A nanobody against ribosomal protein uS17

A glutamate sits on a strand of our target, its acidic side chain among hydrophobic and aromatic neighbours, and all three binding loops of the starting nanobody reach it. The target is the small ribosomal subunit protein uS17 from Pyrococcus furiosus.

Target sequence: MMRDIGLRVQPPAEKCDDPKCPWHGNLKIHGRVFEGIVVSDKPRKTVTVERQYYFYLNKYERYELRRSKIHAHNPPCINAKVGDKVLIAETRPLSKTKHFVVVAVLERAEERR

Starting nanobody: QGQLVESGGGLVQPGGSLRLSCADAGDTSGRYTMAWYRQAPGKERELVARIYSRDITEYADFVKGRFTISRDNAKSTLYLQMNSLKPEDTAMYYCARSPPEGGSDFYDYWGQGTRVTVSA

Predicted starting complex, target first:
Amino acid sequence: MMRDIGLRVQPPAEKCDDPKCPWHGNLKIHGRVFEGIVVSDKPRKTVTVERQYYFYLNKYERYELRRSKIHAHNPPCINAKVGDKVLIAETRPLSKTKHFVVVAVLERAEERR
Amino acid sequence: QGQLVESGGGLVQPGGSLRLSCADAGDTSGRYTMAWYRQAPGKERELVARIYSRDITEYADFVKGRFTISRDNAKSTLYLQMNSLKPEDTAMYYCARSPPEGGSDFYDYWGQGTRVTVSA
Repeated sequence: MMRDIGLRVQPPAEKCDDPKCPWHGNLKIHGRVFEGIVVSDKPRKTVTVERQYYFYLNKYERYELRRSKIHAHNPPCINAKVGDKVLIAETRPLSKTKHFVVVAVLERAEERR
Repeated sequence: QGQLVESGGGLVQPGGSLRLSCADAGDTSGRYTMAWYRQAPGKERELVARIYSRDITEYADFVKGRFTISRDNAKSTLYLQMNSLKPEDTAMYYCARSPPEGGSDFYDYWGQGTRVTVSA
């Protein structure tokens, strides 16, 4: 499933019964992959991931840091938390605002200090 | 100072192999997202492979199974092993590194490129 988009990620050590888990459920992953920082984990099984990117300002020949927020499904076996750096991948719409799922934690918040 | 220097390109026959290297002096090993891109004459630059922290890798559809991205954190070097090369792989190959807090879609350091030519 991860291999279909050319992504090689080790499965989580824990198992879950979430049908929206890309590892233990039937959720297909396709499309874009982004990395970002979890800024909210308040909703159940959902994280808000803030993606930072540099926008080139041709007029000034410099980059400007910009941000966007993406809502992503947070499978229990991954259980990303605020402050974690994560990899999210595009999926079918899971709700009106949720079209991504967390596939890996790249750095835990403690490791990023 | 992060100058990226690619090497390992050359002329090779179809079916051949090449190993590209990219030296990344001064980098904090293993934390940056790095990538190989290529650009053929008259075409736009396109992703070949990407490596994230924890050595999670991603490949473009056209290179699945033929190329392998890797890095050696002790040597601060990124590699692209290219097997079963085809004439369509002829291009200038670039390595790139994202800024520490940037996303995977943006790279602020690029090498000058190394040429790969696959022809009979």

No experiment stands behind these structures or binding outcomes; all are predictions. Numbering runs sequentially along each chain, without an antibody scheme.

That glutamate is target E35, and it meets binder T33 in CDR1, Y52 in CDR2 and S104 in CDR3. Binder T57 and Y59 pair backbone to backbone with target R8 and G6, while binder R31, R54, E101 and D105 form salt bridges. We compare each mutant with the reference, the best design so far, beginning with this one.

1. With Y52F+I56V+F106E, predicted binding is on par with that of the reference. In CDR2, F52 keeps target E35 and L87 but exchanges L106 for V33, while V56 holds target V9 and picks up L106. In CDR3, position 106 leaves target Y54 for Y53 and a salt bridge with R51. The binder shifts, and its R31 loses the bridge to target E107. Gains and losses may cancel, and the reference stays.

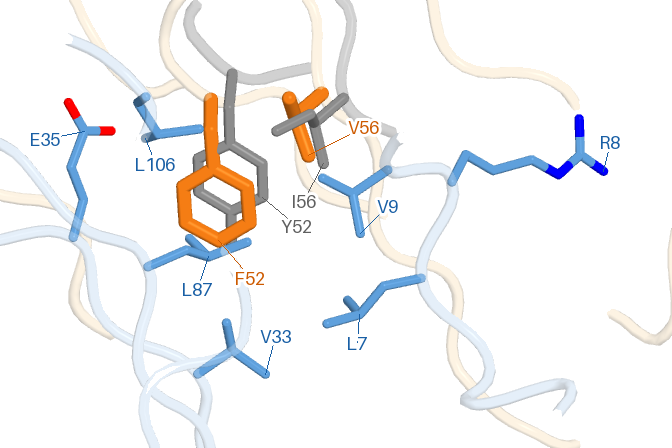
Y52F and I56V, old side chains gray and new ones orange, with target V9, V33, E35, L87 and L106 in blue. Throughout, dashed lines are the polar contacts of just the one model drawn; some don't hold up in repeat predictions, and the text doesn't count them.

2. Mutant S53M+E58Y+S104Y shows a large loss in computed affinity. Beforehand, S53 and E58 in CDR2 only graze the target, and S104 in CDR3 rests against target E35. Afterwards the binder cannot be placed reliably, so we have no new contacts to read. Every swap adds bulk, which suggests crowding without telling us where. We keep none of them.

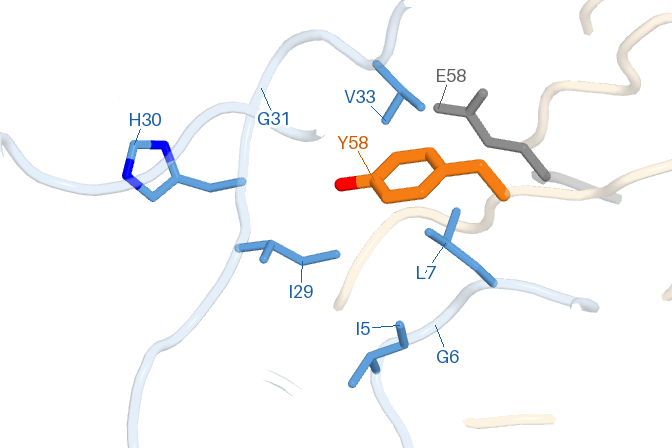
E58Y beside target I5, G6, L7 and V33.

3. The R54G+G102Y+F106Y mutant is expected to bind about as well as the reference. Removing the CDR2 arginine costs hydrogen bonds to the backbone of target V105 and L106, and a salt bridge with E111. In CDR3, Y102 lies against target Q52, Y54 and L65, hydrogen bonding to Y54, and binder Y106 adds target Y63. Binder S53 also gains a hydrogen bond to target E107, while binder S104 leaves E35. It looks like an even trade, and the reference stands.

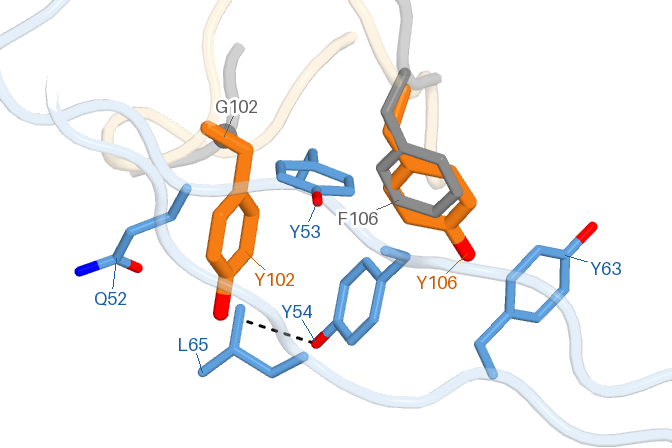
G102Y and F106Y with target Q52, Y54, Y63 and L65.

4. With R54E+P99L on the binder, predicted affinity falls far below the reference, and no dependable pose emerges. The arginine that paired with target E111 becomes an acid, which could repel it. Binder P99 has no lasting target contact, but proline restricts the backbone and may shape CDR3. Either swap could be responsible, and both are dropped.

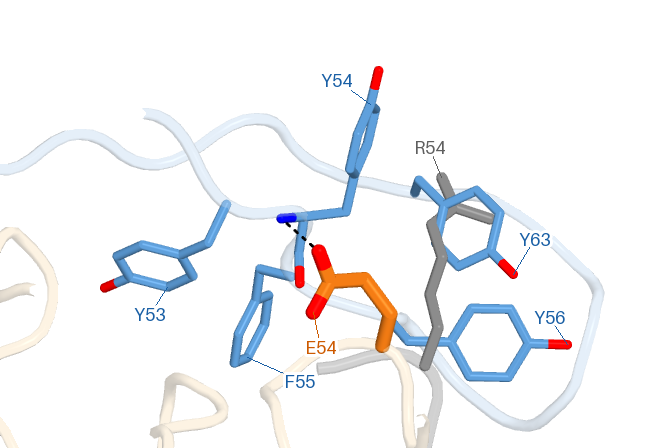
R54E, with the old binder overlaid on the new pose, and target Y53, Y54, F55, Y56 and Y63.

5. Here Y52F+E58M keeps modelled binding steady. Without its hydroxyl, the binder's ring at 52 still covers target E35 and L87, though no longer L106. Methionine at 58 finds hydrophobic company in target I5 and V33. Meanwhile binder G103 gains a backbone hydrogen bond with target E35, and binder D105 loses its bridge to target R51. Phenylalanine again seems tolerable at 52, but the reference is unchanged.

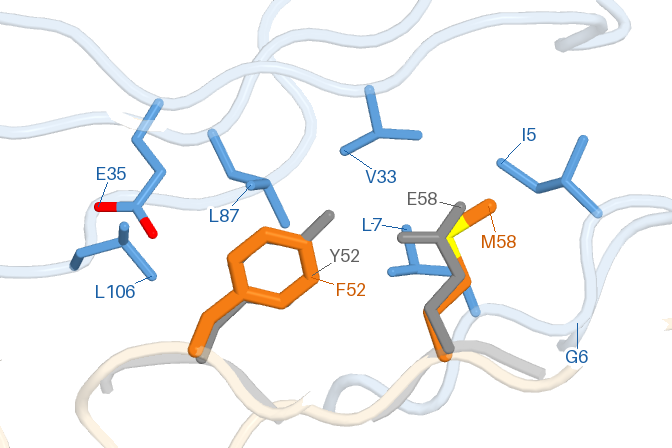
Y52F and E58M with target I5, V33, E35 and L87.

6. We change the binder by Y52V+S53T+I56W, and the prediction is severe impairment. In the reference, Y52 spans target E35, L87 and L106, and binder I56 leans on target V9. Valine may be too short for the first job and tryptophan too large for the second, although the mutant gives us no trustworthy structure to check. We set it aside.

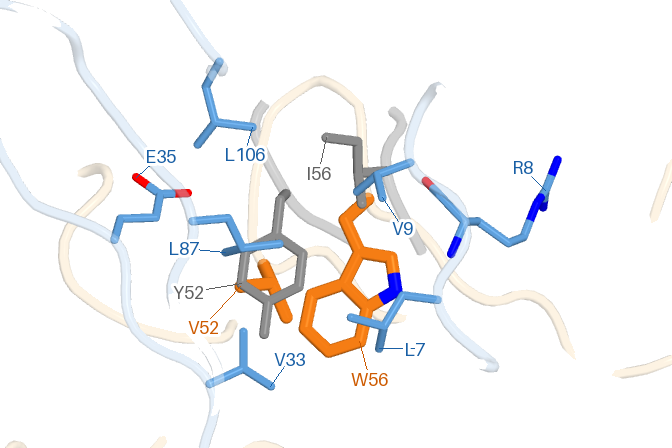
I56W and Y52V with target V9, E35, L87 and L106.

7. After R54G+P99D, computed binding is far worse than that of the reference, which we keep. The binder loses the arginine that reached target V105, L106 and E111, and its placement becomes uncertain. Since R54G is tolerated in mutant 3, suspicion falls on P99D. As in mutant 4, replacing this proline may disturb CDR3, an effect that direct contacts would not reveal.

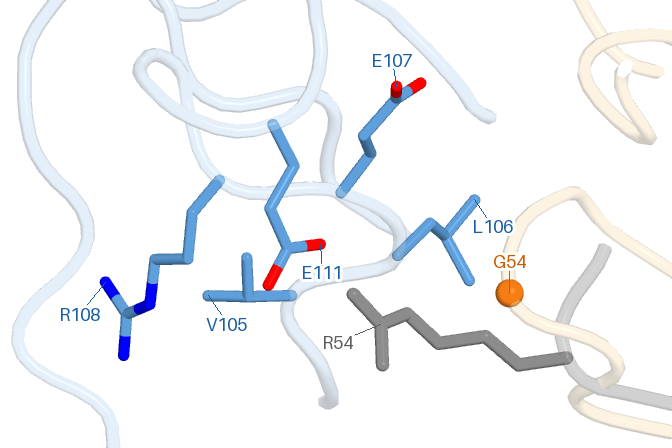
R54G beside target V105, L106, E107 and E111.

8. Mutant R54G+I56V+F106Y shows a gain in predicted affinity and becomes the reference. Binder G54 now only brushes target L106, while V56 touches both target V9 and L106. Binder Y106 stays against target Y54. New hydrogen bonds join binder S53 to target E107, and the backbone of binder S104 to target E35. Perhaps a trimmer CDR2 settles more comfortably against the target. Each swap has also appeared in a tie, so the credit belongs to the combination.

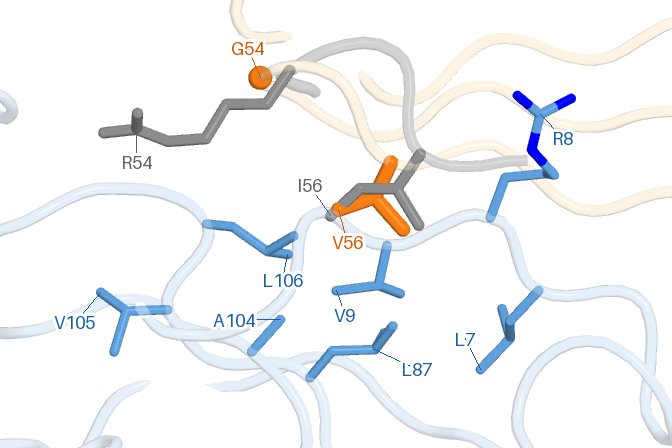
I56V and R54G with target V9, L87, V105 and L106.

9. The G102Y+G103R+Y106M mutant is predicted to bind far less avidly than the reference, and it has no convincing pose. The CDR3 glycines, which skimmed target E35 and Q52, become bulky, and the ring against target Y54 disappears. Mutant 3 accommodates Y102, so lost flexibility at 103 or the lost ring at 106 seems the likelier cause. Nothing carries forward.

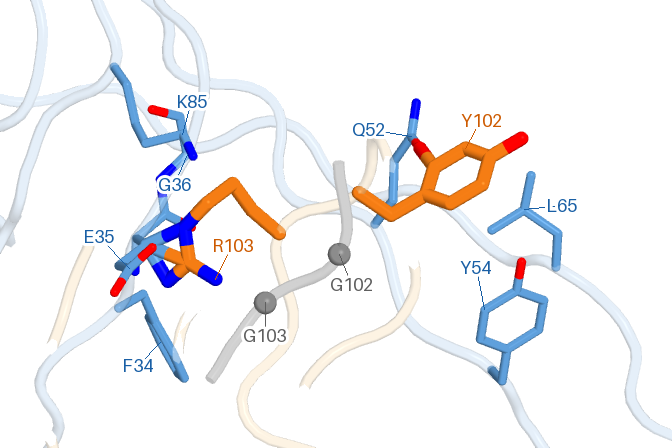
G103R and G102Y with target E35, Q52, Y54 and L65.

10. With Y52R+S53L+T57Y on the binder, computed affinity drops sharply, so the reference stays. Position 52 now brings a charge toward hydrophobic target L87 and L106, and leucine cannot reproduce the hydrogen bond from binder S53 to target E107. Binder T57 holds target R8 through its backbone, making that swap harder to judge. Without a reliable pose, these explanations remain inferences.

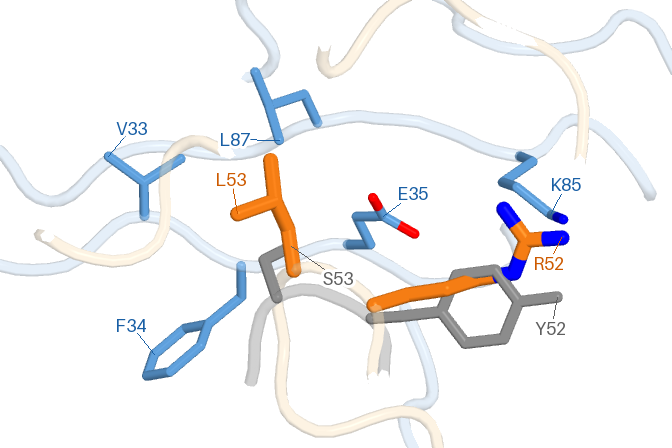
S53L and Y52R, with the old binder overlaid on the new pose, and target V33, E35, K85 and L87.

11. Here E58Q+P100L raises predicted binding, and both swaps enter the reference. Binder Q58 keeps the contact with target L7 and adds a hydrogen bond to the backbone of target I5. An amide can donate to a backbone carbonyl, which a carboxylate cannot. In CDR3, P100 only grazed target K85, and L100 has no persistent partner. Glutamine offers the visible explanation, but leucine might contribute through loop shape.

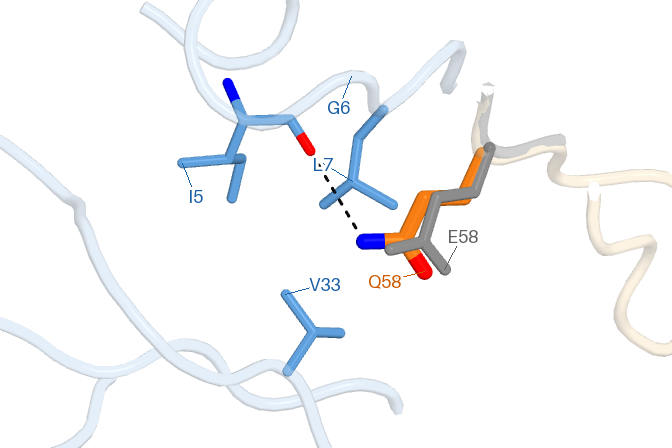
E58Q beside target I5, G6, L7 and V33.

12. We change the binder by R31D+Q58D, and the modelled result is severe impairment, with no settled pose. In CDR1, R31 formed a salt bridge with target E107, despite lying near the positive target R112. Aspartate there would set acid against acid. At binder 58, it also shortens the side chain and removes the donor to target I5. Both losses could matter, and we keep the reference.

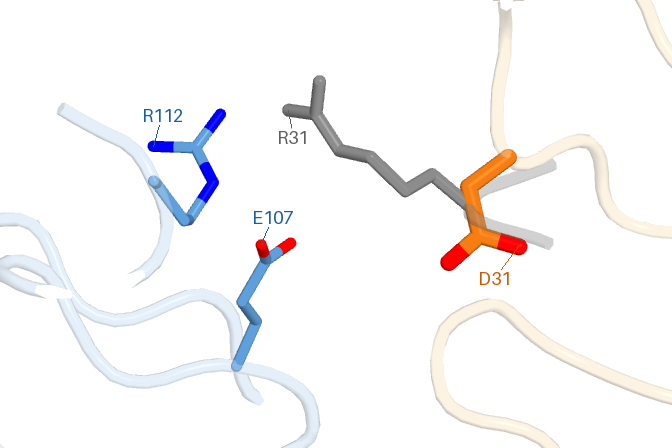
R31D with target E107 and R112.

13. After Y52K+S53L+Y59L, expected binding is far worse than that of the reference. The binder gives up the ring over target E35, L87 and L106, the hydroxyl bonded to E107, and the ring against R8. Its new position is uncertain, but the resemblance to mutant 10 suggests that binder 52 and 53 are sensitive. These swaps are discarded.

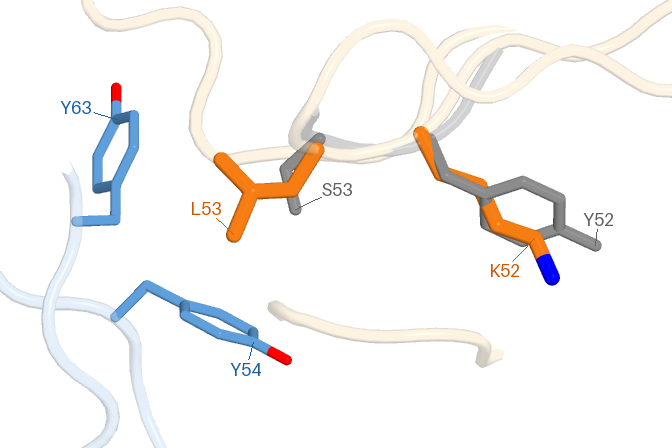
S53L and Y52K, with the old binder overlaid on the new pose, and target Y54 and Y63.

14. Mutant G102L shows a gain in computed affinity and becomes the reference. Glycine made only glancing contact with target E35 and Q52, whereas leucine nestles against target Q52, Y53 and Y54. This CDR3 swap comes alone, so we can credit it. The likely reason is that a hydrophobic side chain covers aromatic surface that glycine left open.

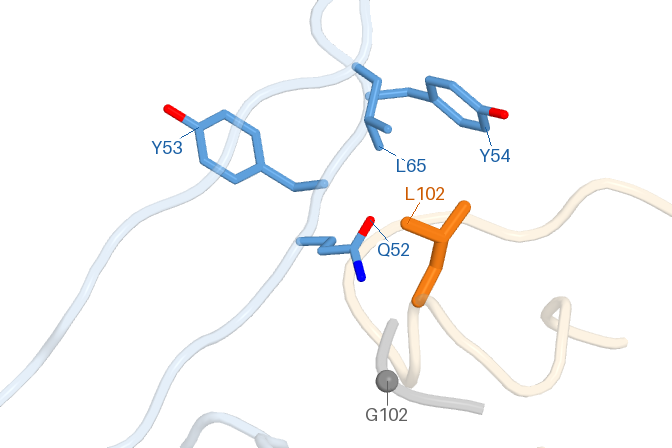
G102L, with the old binder overlaid on the new pose, and target Q52, Y53, Y54 and L65.

15. The Y106F mutant is predicted to bind about as well as the reference. Its CDR3 ring keeps target Y54 and loses Y63, while binder Q58 picks up target G6. The hydroxyl therefore appears dispensable, though the reference retains tyrosine.

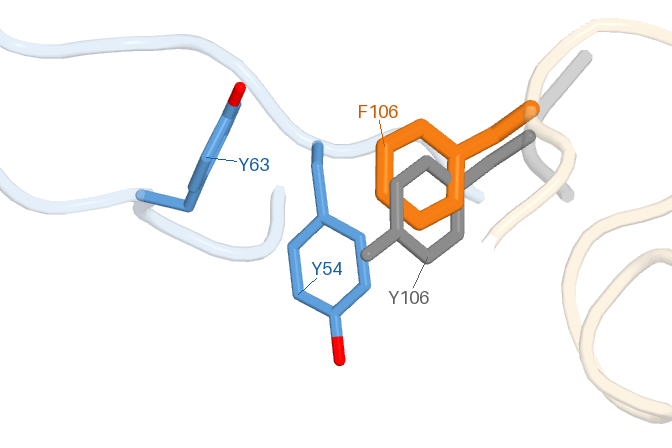
Y106F beside target Y54 and Y63.

Our best design carries R54G+I56V+E58Q+P100L+G102L+F106Y. It is predicted to bind far better than the starting nanobody, with moderate confidence in the modelled interface.

Final sequence: QGQLVESGGGLVQPGGSLRLSCADAGDTSGRYTMAWYRQAPGKERELVARIYSGDVTQYADFVKGRFTISRDNAKSTLYLQMNSLKPEDTAMYYCARSPLELGSDYYDYWGQGTRVTVSA

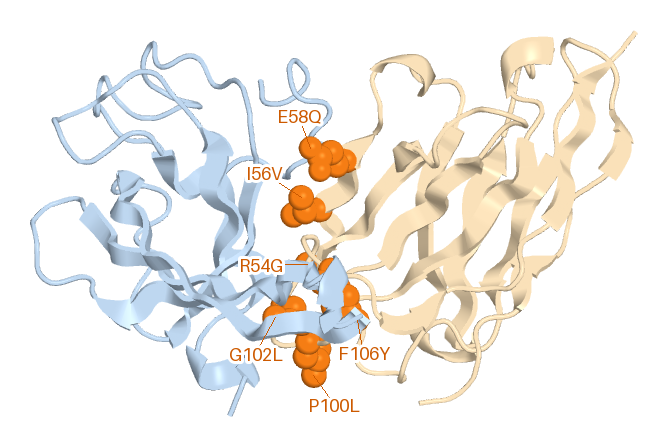
The whole final complex, target pale blue and binder pale orange, with side chains that differ from the start as orange spheres.

So what does this target want? In CDR2, the predictions favor an aromatic ring at 52 over target E35, L87 and L106, and serine at 53 facing target E107. They favor glycine at 54 with valine at 56, as part of a combination. Along the target's I5 to R8 loop, they favor backbone pairing from binder 57 and 59, with a neutral hydrogen bond donor at 58.

In CDR3, they favor leucine at 102 and either tyrosine or phenylalanine at 106, against the patch around target Y54. The best model also keeps binder T33 and S104 hydrogen bonded to target E35, a positive binder R31 opposite target E107, and a negative binder D105 opposite target R51.

The predictions argue against losing the ring at binder 52, enlarging 53, replacing P99, or putting acids at 31 or 54. Each of those warnings comes from combined swaps, so the blame on any single position remains an inference.